# A nanobody against the loop and strands of an archaeal regulator

A proline sits in a surface loop of a putative transcriptional regulator from Methanomicrobiales, offering a nonpolar ring between an arginine and a serine. This loop, with the neighbouring strands and helices, forms the site addressed by a 115-residue nanobody.

Target sequence: MADESDYDHLCVCCLRGIMPTIARKWTICIVWELGRRPSMRFKDIMKDCGEISPKSLADVLKELSDTGLIERISYDEVPPRVEYHLTEHGRELREALGPMMKWAKRHNHLYMSYRKPGFARAPDL

Starting nanobody: QLQLVESGGGLVQAGGSMRLSCAASRNISHILAGWHRQAPGKQRELVAKIYYDLIEYADSVKGRFTISRDNTKNTVYLQMNSLKVEDTAVYYCAAPRSLNGLVYWGQGTQVTVSS

All structures and binding outcomes described here come from computation, and none has been measured. Numbering is sequential along each chain and follows no antibody scheme.

In the starting model, the binder's Leu32 in CDR1 and Lys49, Tyr51, Leu54 and Glu56 in CDR2 surround the proline, target Pro38. CDR3 and the framework's Trp105 lie along the target from Ile73 to Asp76. Each round edits the best design so far and is compared with it, and only improvements are carried forward.

## CDR2 and the proline loop

Round 1 applies p.Tyr51Gln and p.Glu56Ala, and predicted binding is greatly reduced. Before the edits, binder Tyr51 rests against target Pro38, His85, Leu86 and Arg91, hydrogen bonding to His85 and the Leu86 backbone, while binder Glu56 forms a salt bridge with target Arg37. Glutamine lacks the broad aromatic ring, and alanine lacks the charge. Either loss could matter, but the variant cannot be placed reliably on the target.

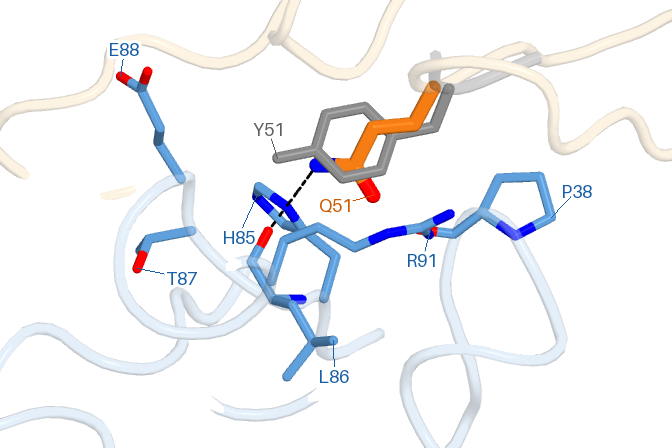
The edit p.Tyr51Gln, with the old side chain in gray, the new one in orange, and target residues including Pro38, His85, Leu86 and Arg91 in blue. Here and below, any dashes link polar atoms that lie close in one sampled model; the text counts only contacts that most of the models share.

In round 2, p.Asp53Asn and p.Glu56Asp are predicted to leave the binder about as potent as the starting design, which stays in place. Binder Asp56, although shorter than glutamate, still pairs with target Arg37 and touches Pro38, so either acid appears to serve. Binder position 53 only grazes target Arg91 in both forms. Hydrogen bonds from binder His36 to target Arg81 and from binder Gly101 to target Ser74 disappear without evident net cost.

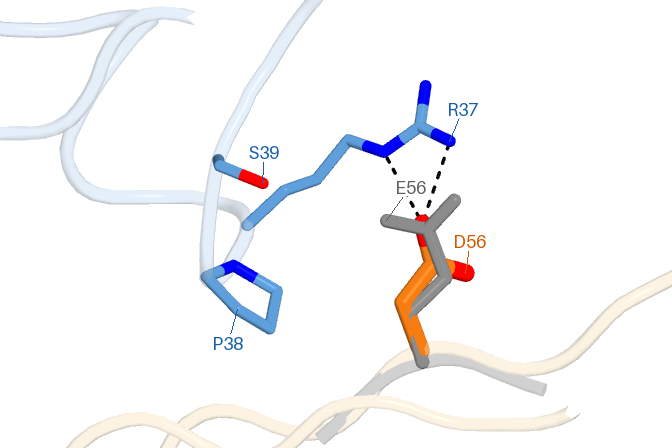
The edit p.Glu56Asp beside target Arg37, Pro38 and Ser39.

## CDR3 near target Glu71, and the neighbouring loops

Round 3 brings p.Leu99Gly and p.Asn100Glu; the binder is now expected to bind more readily, and this becomes the best design so far. Neither old residue has a lasting contact with the target. The new Gly99 hydrogen bonds through its backbone to target Glu71, which binder Glu100 merely brushes, and the bond from binder His36 to target Arg81 is lost. Glycine's flexibility may let the loop turn a backbone amide toward the carboxylate, though the two edits cannot be separated.

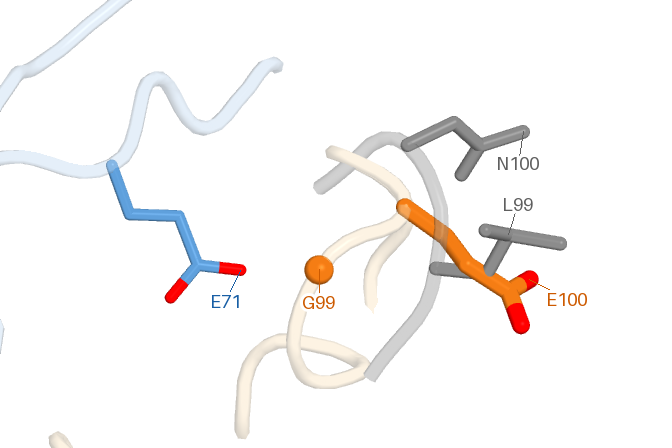
The edits p.Leu99Gly and p.Asn100Glu beside target Glu71.

With p.Leu32Ile, p.Tyr51Gln, p.Leu54Tyr and p.Gly99Lys applied in round 4, modelled binding falls sharply. No dependable arrangement of the complex emerges. The edits disturb the binder's cover over target Pro38, the fit of its Leu54 against target Arg36 and Arg37, and the glycine that bonds to target Glu71. Loss of the Tyr51 ring, shared with round 1, is one plausible cause.

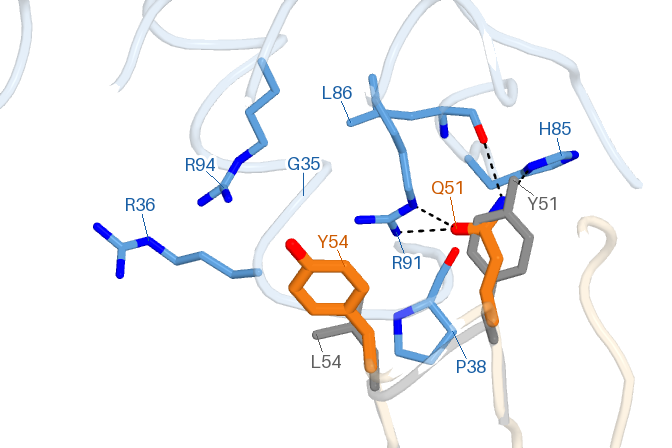
The edits p.Tyr51Gln and p.Leu54Tyr among target Gly35, Arg36, Pro38, His85, Leu86 and Arg91.

In round 5, p.Ser98Pro and p.Leu102Arg render the binder less potent in the prediction. Binder position 98 skims target Glu71 as either serine or proline, and position 102 finds no stable partner as either leucine or arginine. The contacts do not explain the decline.

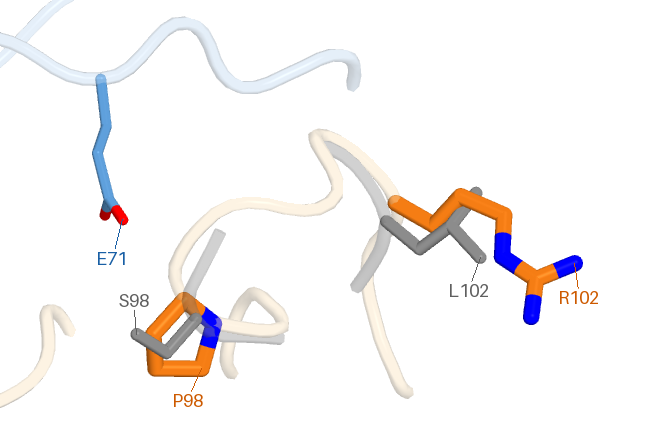
The edits p.Ser98Pro and p.Leu102Arg, shown with target Glu71.

Round 6 introduces p.Leu32Thr, p.Tyr52Phe, p.Leu54Gly and p.Ser98Ala; the binder is predicted to bind far less readily. Its position becomes uncertain, so only the old contacts offer guidance. Glycine removes the side chain that covers target Arg36 to Pro38, and threonine offers Pro38 less nonpolar surface than leucine. These seem likelier costs than the hydroxyls removed from binder Tyr52, which leans on target Arg91, and from the peripheral Ser98.

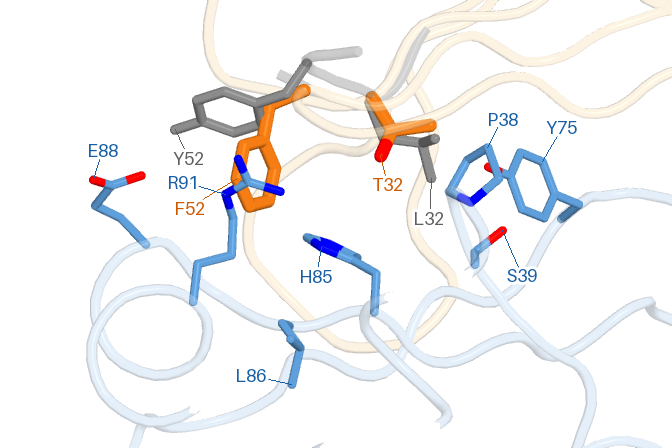
The edits p.Leu32Thr and p.Tyr52Phe, overlaid on the earlier design's pose, with target Pro38, Ser39, Glu88 and Arg91.

## CDR1, CDR3 and the target's acidic residues

With p.His30Lys, p.Ile31Ser, p.Pro96Ala and p.Leu102Arg applied in round 7, predicted binding is enhanced, and all four edits are carried forward. Where binder His30 has no steady partner, Lys30 lies against target Glu88 and forms a salt bridge, a natural role for a long, positively charged side chain. Binder Ser31 stays out of contact, Ala96 keeps the proline's contact with target Ile73, and Arg102 just reaches target Ser74.

Elsewhere, binder Leu32 gains contact with target Ser39, binder Tyr51 with target Leu86, and the backbone of binder Glu100 bonds to target Glu71. The salt bridge is an attractive explanation, but the gain belongs to the whole set.

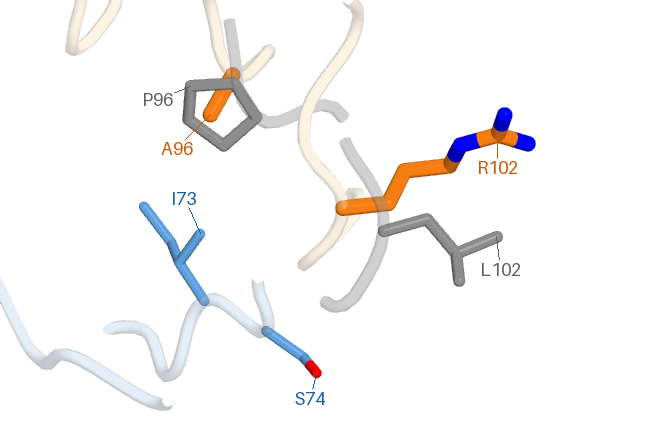
The edits p.Pro96Ala and p.Leu102Arg beside target Ile73 and Ser74.

In round 8, p.Lys30Asn, p.Arg97Ser, p.Gly99Arg and p.Gly101Ile are expected to make the binder far less potent. The model yields no trustworthy complex. Neutral asparagine cannot keep the salt bridge to target Glu88, while binder Arg97 has only a glancing contact with target Glu71 to lose. Both binder glycines bond to Glu71 through their backbones, and Gly101 also pairs with target Ser74. Bulky side chains may obstruct that close approach.

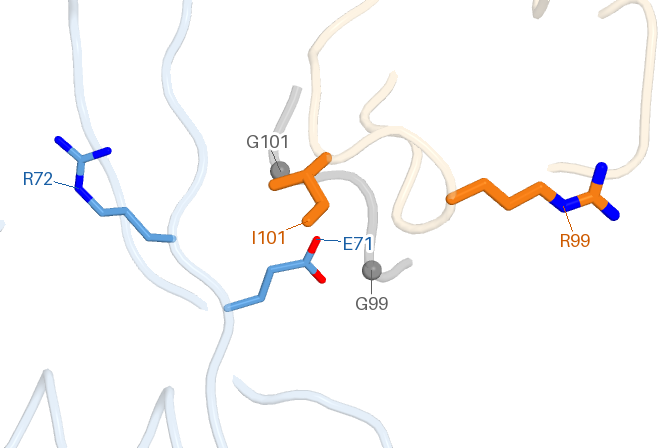
The edits p.Gly101Ile and p.Gly99Arg near target Glu71 and Arg72.

## Either side of target Pro38

Round 9 makes the edits p.Lys49Leu and p.Leu54Glu; the binder is computed to bind much less readily. Binder Lys49 touches target Pro38, hydrogen bonds to the side chain and backbone of Ser39, and pairs with Glu83. Leucine can supply none of those polar interactions. Binder Leu54 spreads over target Gly35 to Pro38, where glutamate would put a charge in place of nonpolar packing. Either edit may be responsible, and the variant has no reliable placement to distinguish them.

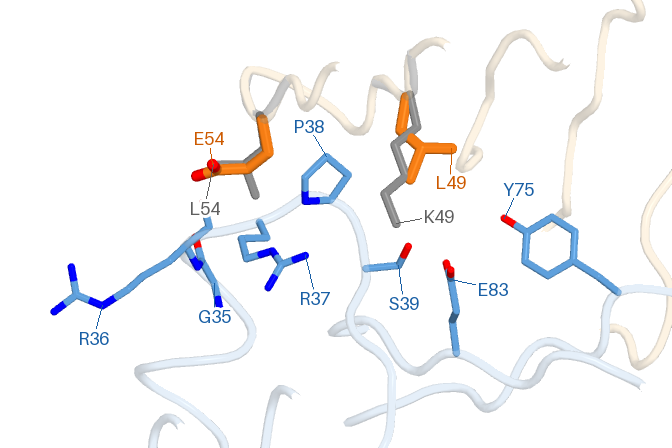
The edits p.Leu54Glu and p.Lys49Leu, overlaid on the earlier design's pose, with target Gly35 to Ser39 and Glu83.

## The strand at target Ser74

With p.Ser98Pro and p.Val103Ala applied in round 10, modelled binding improves, giving a new best design so far. Binder Ala103 retains valine's contact with target Tyr75 and adds a main-chain hydrogen bond with the backbone of Ser74. Binder Gly101 gains a further bond to Ser74, and binder Trp105 trades its hydrogen bond to target Asp76 for packing against Glu77.

The smaller alanine plausibly lets CDR3 settle closer to the strand. Binder Pro98 hardly meets target Glu71 but could influence loop shape. Both edits from round 5 are now present, a reminder that an edit's effect can depend on its surroundings.

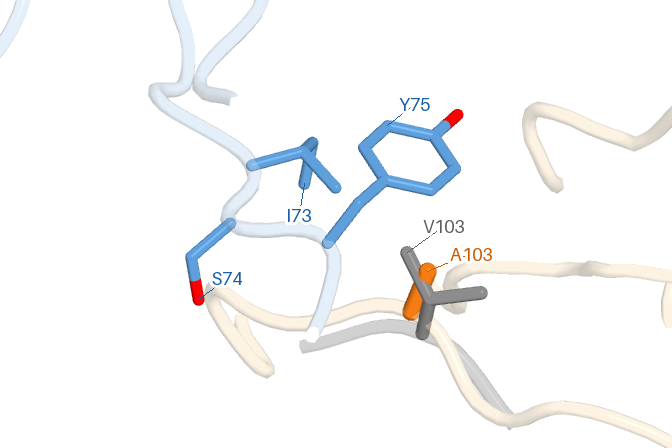
The edit p.Val103Ala beside target Ile73, Ser74 and Tyr75.

## CDR2 between target Arg37 and Arg91

In round 11, p.Tyr52Glu, p.Leu54Ile, p.Glu56Gln and p.Pro98Leu lower the binder's predicted potency. Binder Glu52 gains a salt bridge with target Arg91, but those from binder position 56 to target Arg37 and from binder Lys30 to target Glu88 vanish. Binder Ile54, branched nearer its backbone than leucine, no longer reaches target Gly35 or Arg36, and binder Trp105 leaves target Glu77.

These losses appear to outweigh the new ion pair, even with binder Leu32 and Ala94 now meeting target Ile73 and Tyr75, respectively. Binder Leu98 only brushes target Glu71 and His85.

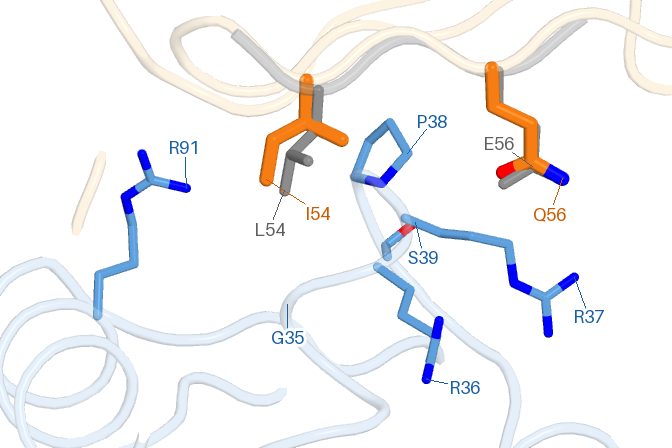
The edits p.Leu54Ile and p.Glu56Gln with target Gly35 to Ser39 and Arg91.

Round 12 brings p.Tyr51Glu and p.Tyr52Gln; the binder is expected to engage the target far less readily. Both tyrosines lie against target Arg91, and Tyr51 also spans target Pro38, His85 and Leu86. With flexible polar side chains in their place, the model finds no convincing complex. An acid near Arg91 seems a poor substitute for flat rings that can pack along it.

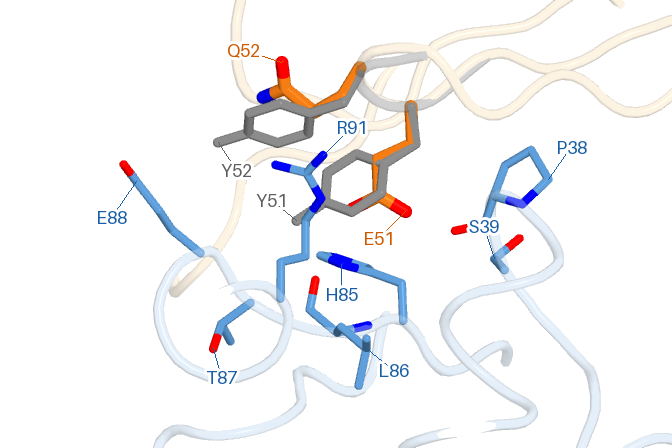
The edits p.Tyr51Glu and p.Tyr52Gln, overlaid on the earlier design's pose, with target Pro38, His85, Leu86 and Arg91.

With p.Leu32Ile and p.Leu54Pro applied in round 13, predicted binding is reduced. Binder Ile32 touches target His85 in place of Pro38 and Ser39. Binder Pro54 holds target Arg37 and Pro38 but gives up Gly35 and Arg36, and binder Gly101 loses a bond to target Ser74. Both replacements are nonpolar, which suggests that shape matters around this loop as well as hydrophobicity.

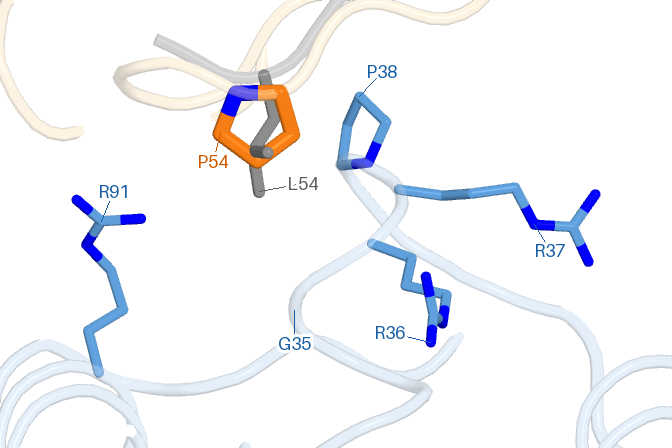
The edit p.Leu54Pro with target Gly35 to Pro38 and Arg91.

In round 14, p.Leu54Tyr and p.Pro98Arg are computed to render the binder less potent. Binder Tyr54 keeps target Gly35, Arg37 and Pro38 but loses Arg36. Binder Arg98 forms a salt bridge with target Glu88 that proline cannot make, while binder Gly101 again loses a bond to target Ser74. The added ion pair apparently fails to offset a poorer fit at the loop, the strand or both.

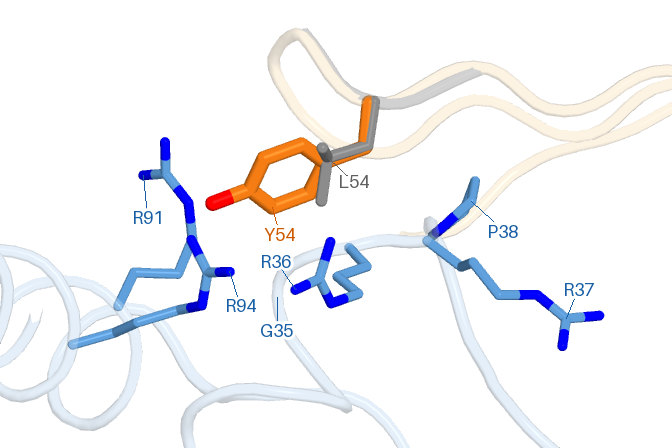
The edit p.Leu54Tyr with target Gly35 to Pro38, Arg91 and Arg94.

## The CDR3 backbone and the surface around target His85

Round 15 introduces p.Gly101Asn and p.Ala103Val; in the model, the binder now binds less readily. Binder Asn101 loses glycine's backbone bonds to target Glu71 and Ser74 and only skims Arg72 to Ser74. Binder Val103 still rests on target Tyr75 but no longer pairs with Ser74. Binder Trp105 also leaves target Glu77, although binder Lys30 gains packing against target Glu88. The pattern supports the inference that small residues allow the two backbones to meet.

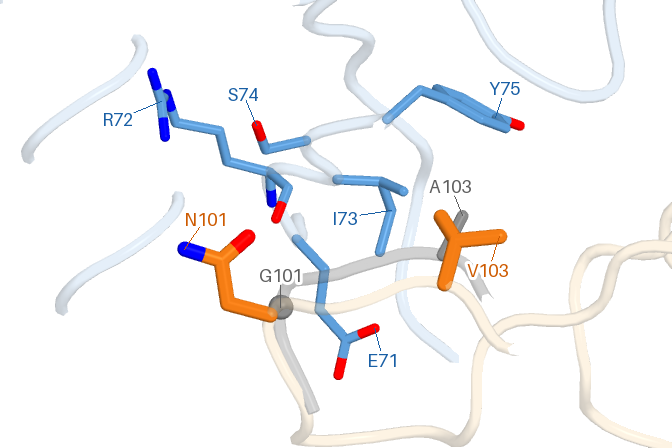
The edits p.Gly101Asn and p.Ala103Val along target Glu71 to Tyr75.

With p.Tyr51Met and p.Gly101Met applied in round 16, predicted binding is greatly reduced. Binder Met51 touches target Pro38 and His85 but loses Leu86, Arg91 and the tyrosine's hydrogen bonds. Binder Met101 keeps only the backbone pairing with target Ser74, and neither it nor binder Glu100 bonds to target Glu71. Binder Lys30 again adds packing on target Glu88. Nonpolar bulk seems unable to replace the lost polar contacts, though each edit's share is unknown.

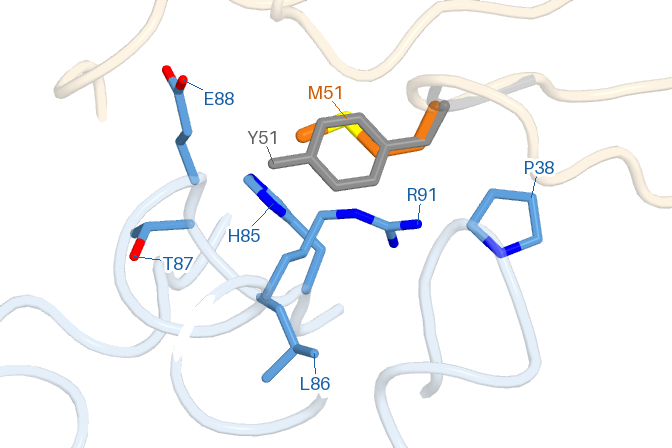
The edit p.Tyr51Met among target Pro38, His85, Leu86 and Arg91.

## The interface as a whole

The best design overall comes from round 10 and is predicted to bind far better than the starting nanobody. It carries p.His30Lys, p.Ile31Ser, p.Pro96Ala, p.Ser98Pro, p.Leu99Gly, p.Asn100Glu, p.Leu102Arg and p.Val103Ala.

Final sequence: QLQLVESGGGLVQAGGSMRLSCAASRNISKSLAGWHRQAPGKQRELVAKIYYDLIEYADSVKGRFTISRDNTKNTVYLQMNSLKVEDTAVYYCAAARPGEGRAYWGQGTQVTVSS

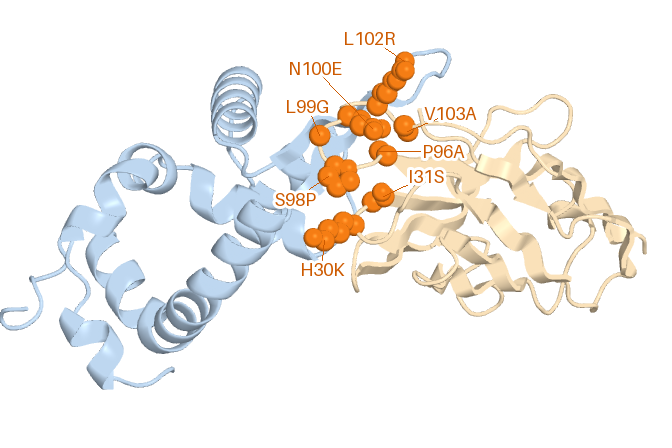
The whole final complex, with the target in pale blue, the binder in pale orange, and side chains that differ from the start as orange spheres.

Because no edit is tested alone, the target's preferences are inferred from combinations. Around target Pro38, the predictions favor a binder tyrosine at 51, which both packs and hydrogen bonds, leucines at 32 and 54, and a tyrosine at 52 against target Arg91. They also favor complementary charges nearby: binder Lys49 for target Glu83, binder Lys30 for target Glu88, and either acid at binder position 56 for target Arg37.

Along the target strand from Glu71 to Tyr75, the predictions favor small binder residues that leave the backbone free to bond, namely glycines at 99 and 101 and alanine at 103, with Trp105 covering target Tyr75. They argue against enlarging those small residues, removing the Tyr51 ring, reshaping Leu54, or adding a salt bridge at the expense of existing packing and backbone hydrogen bonds.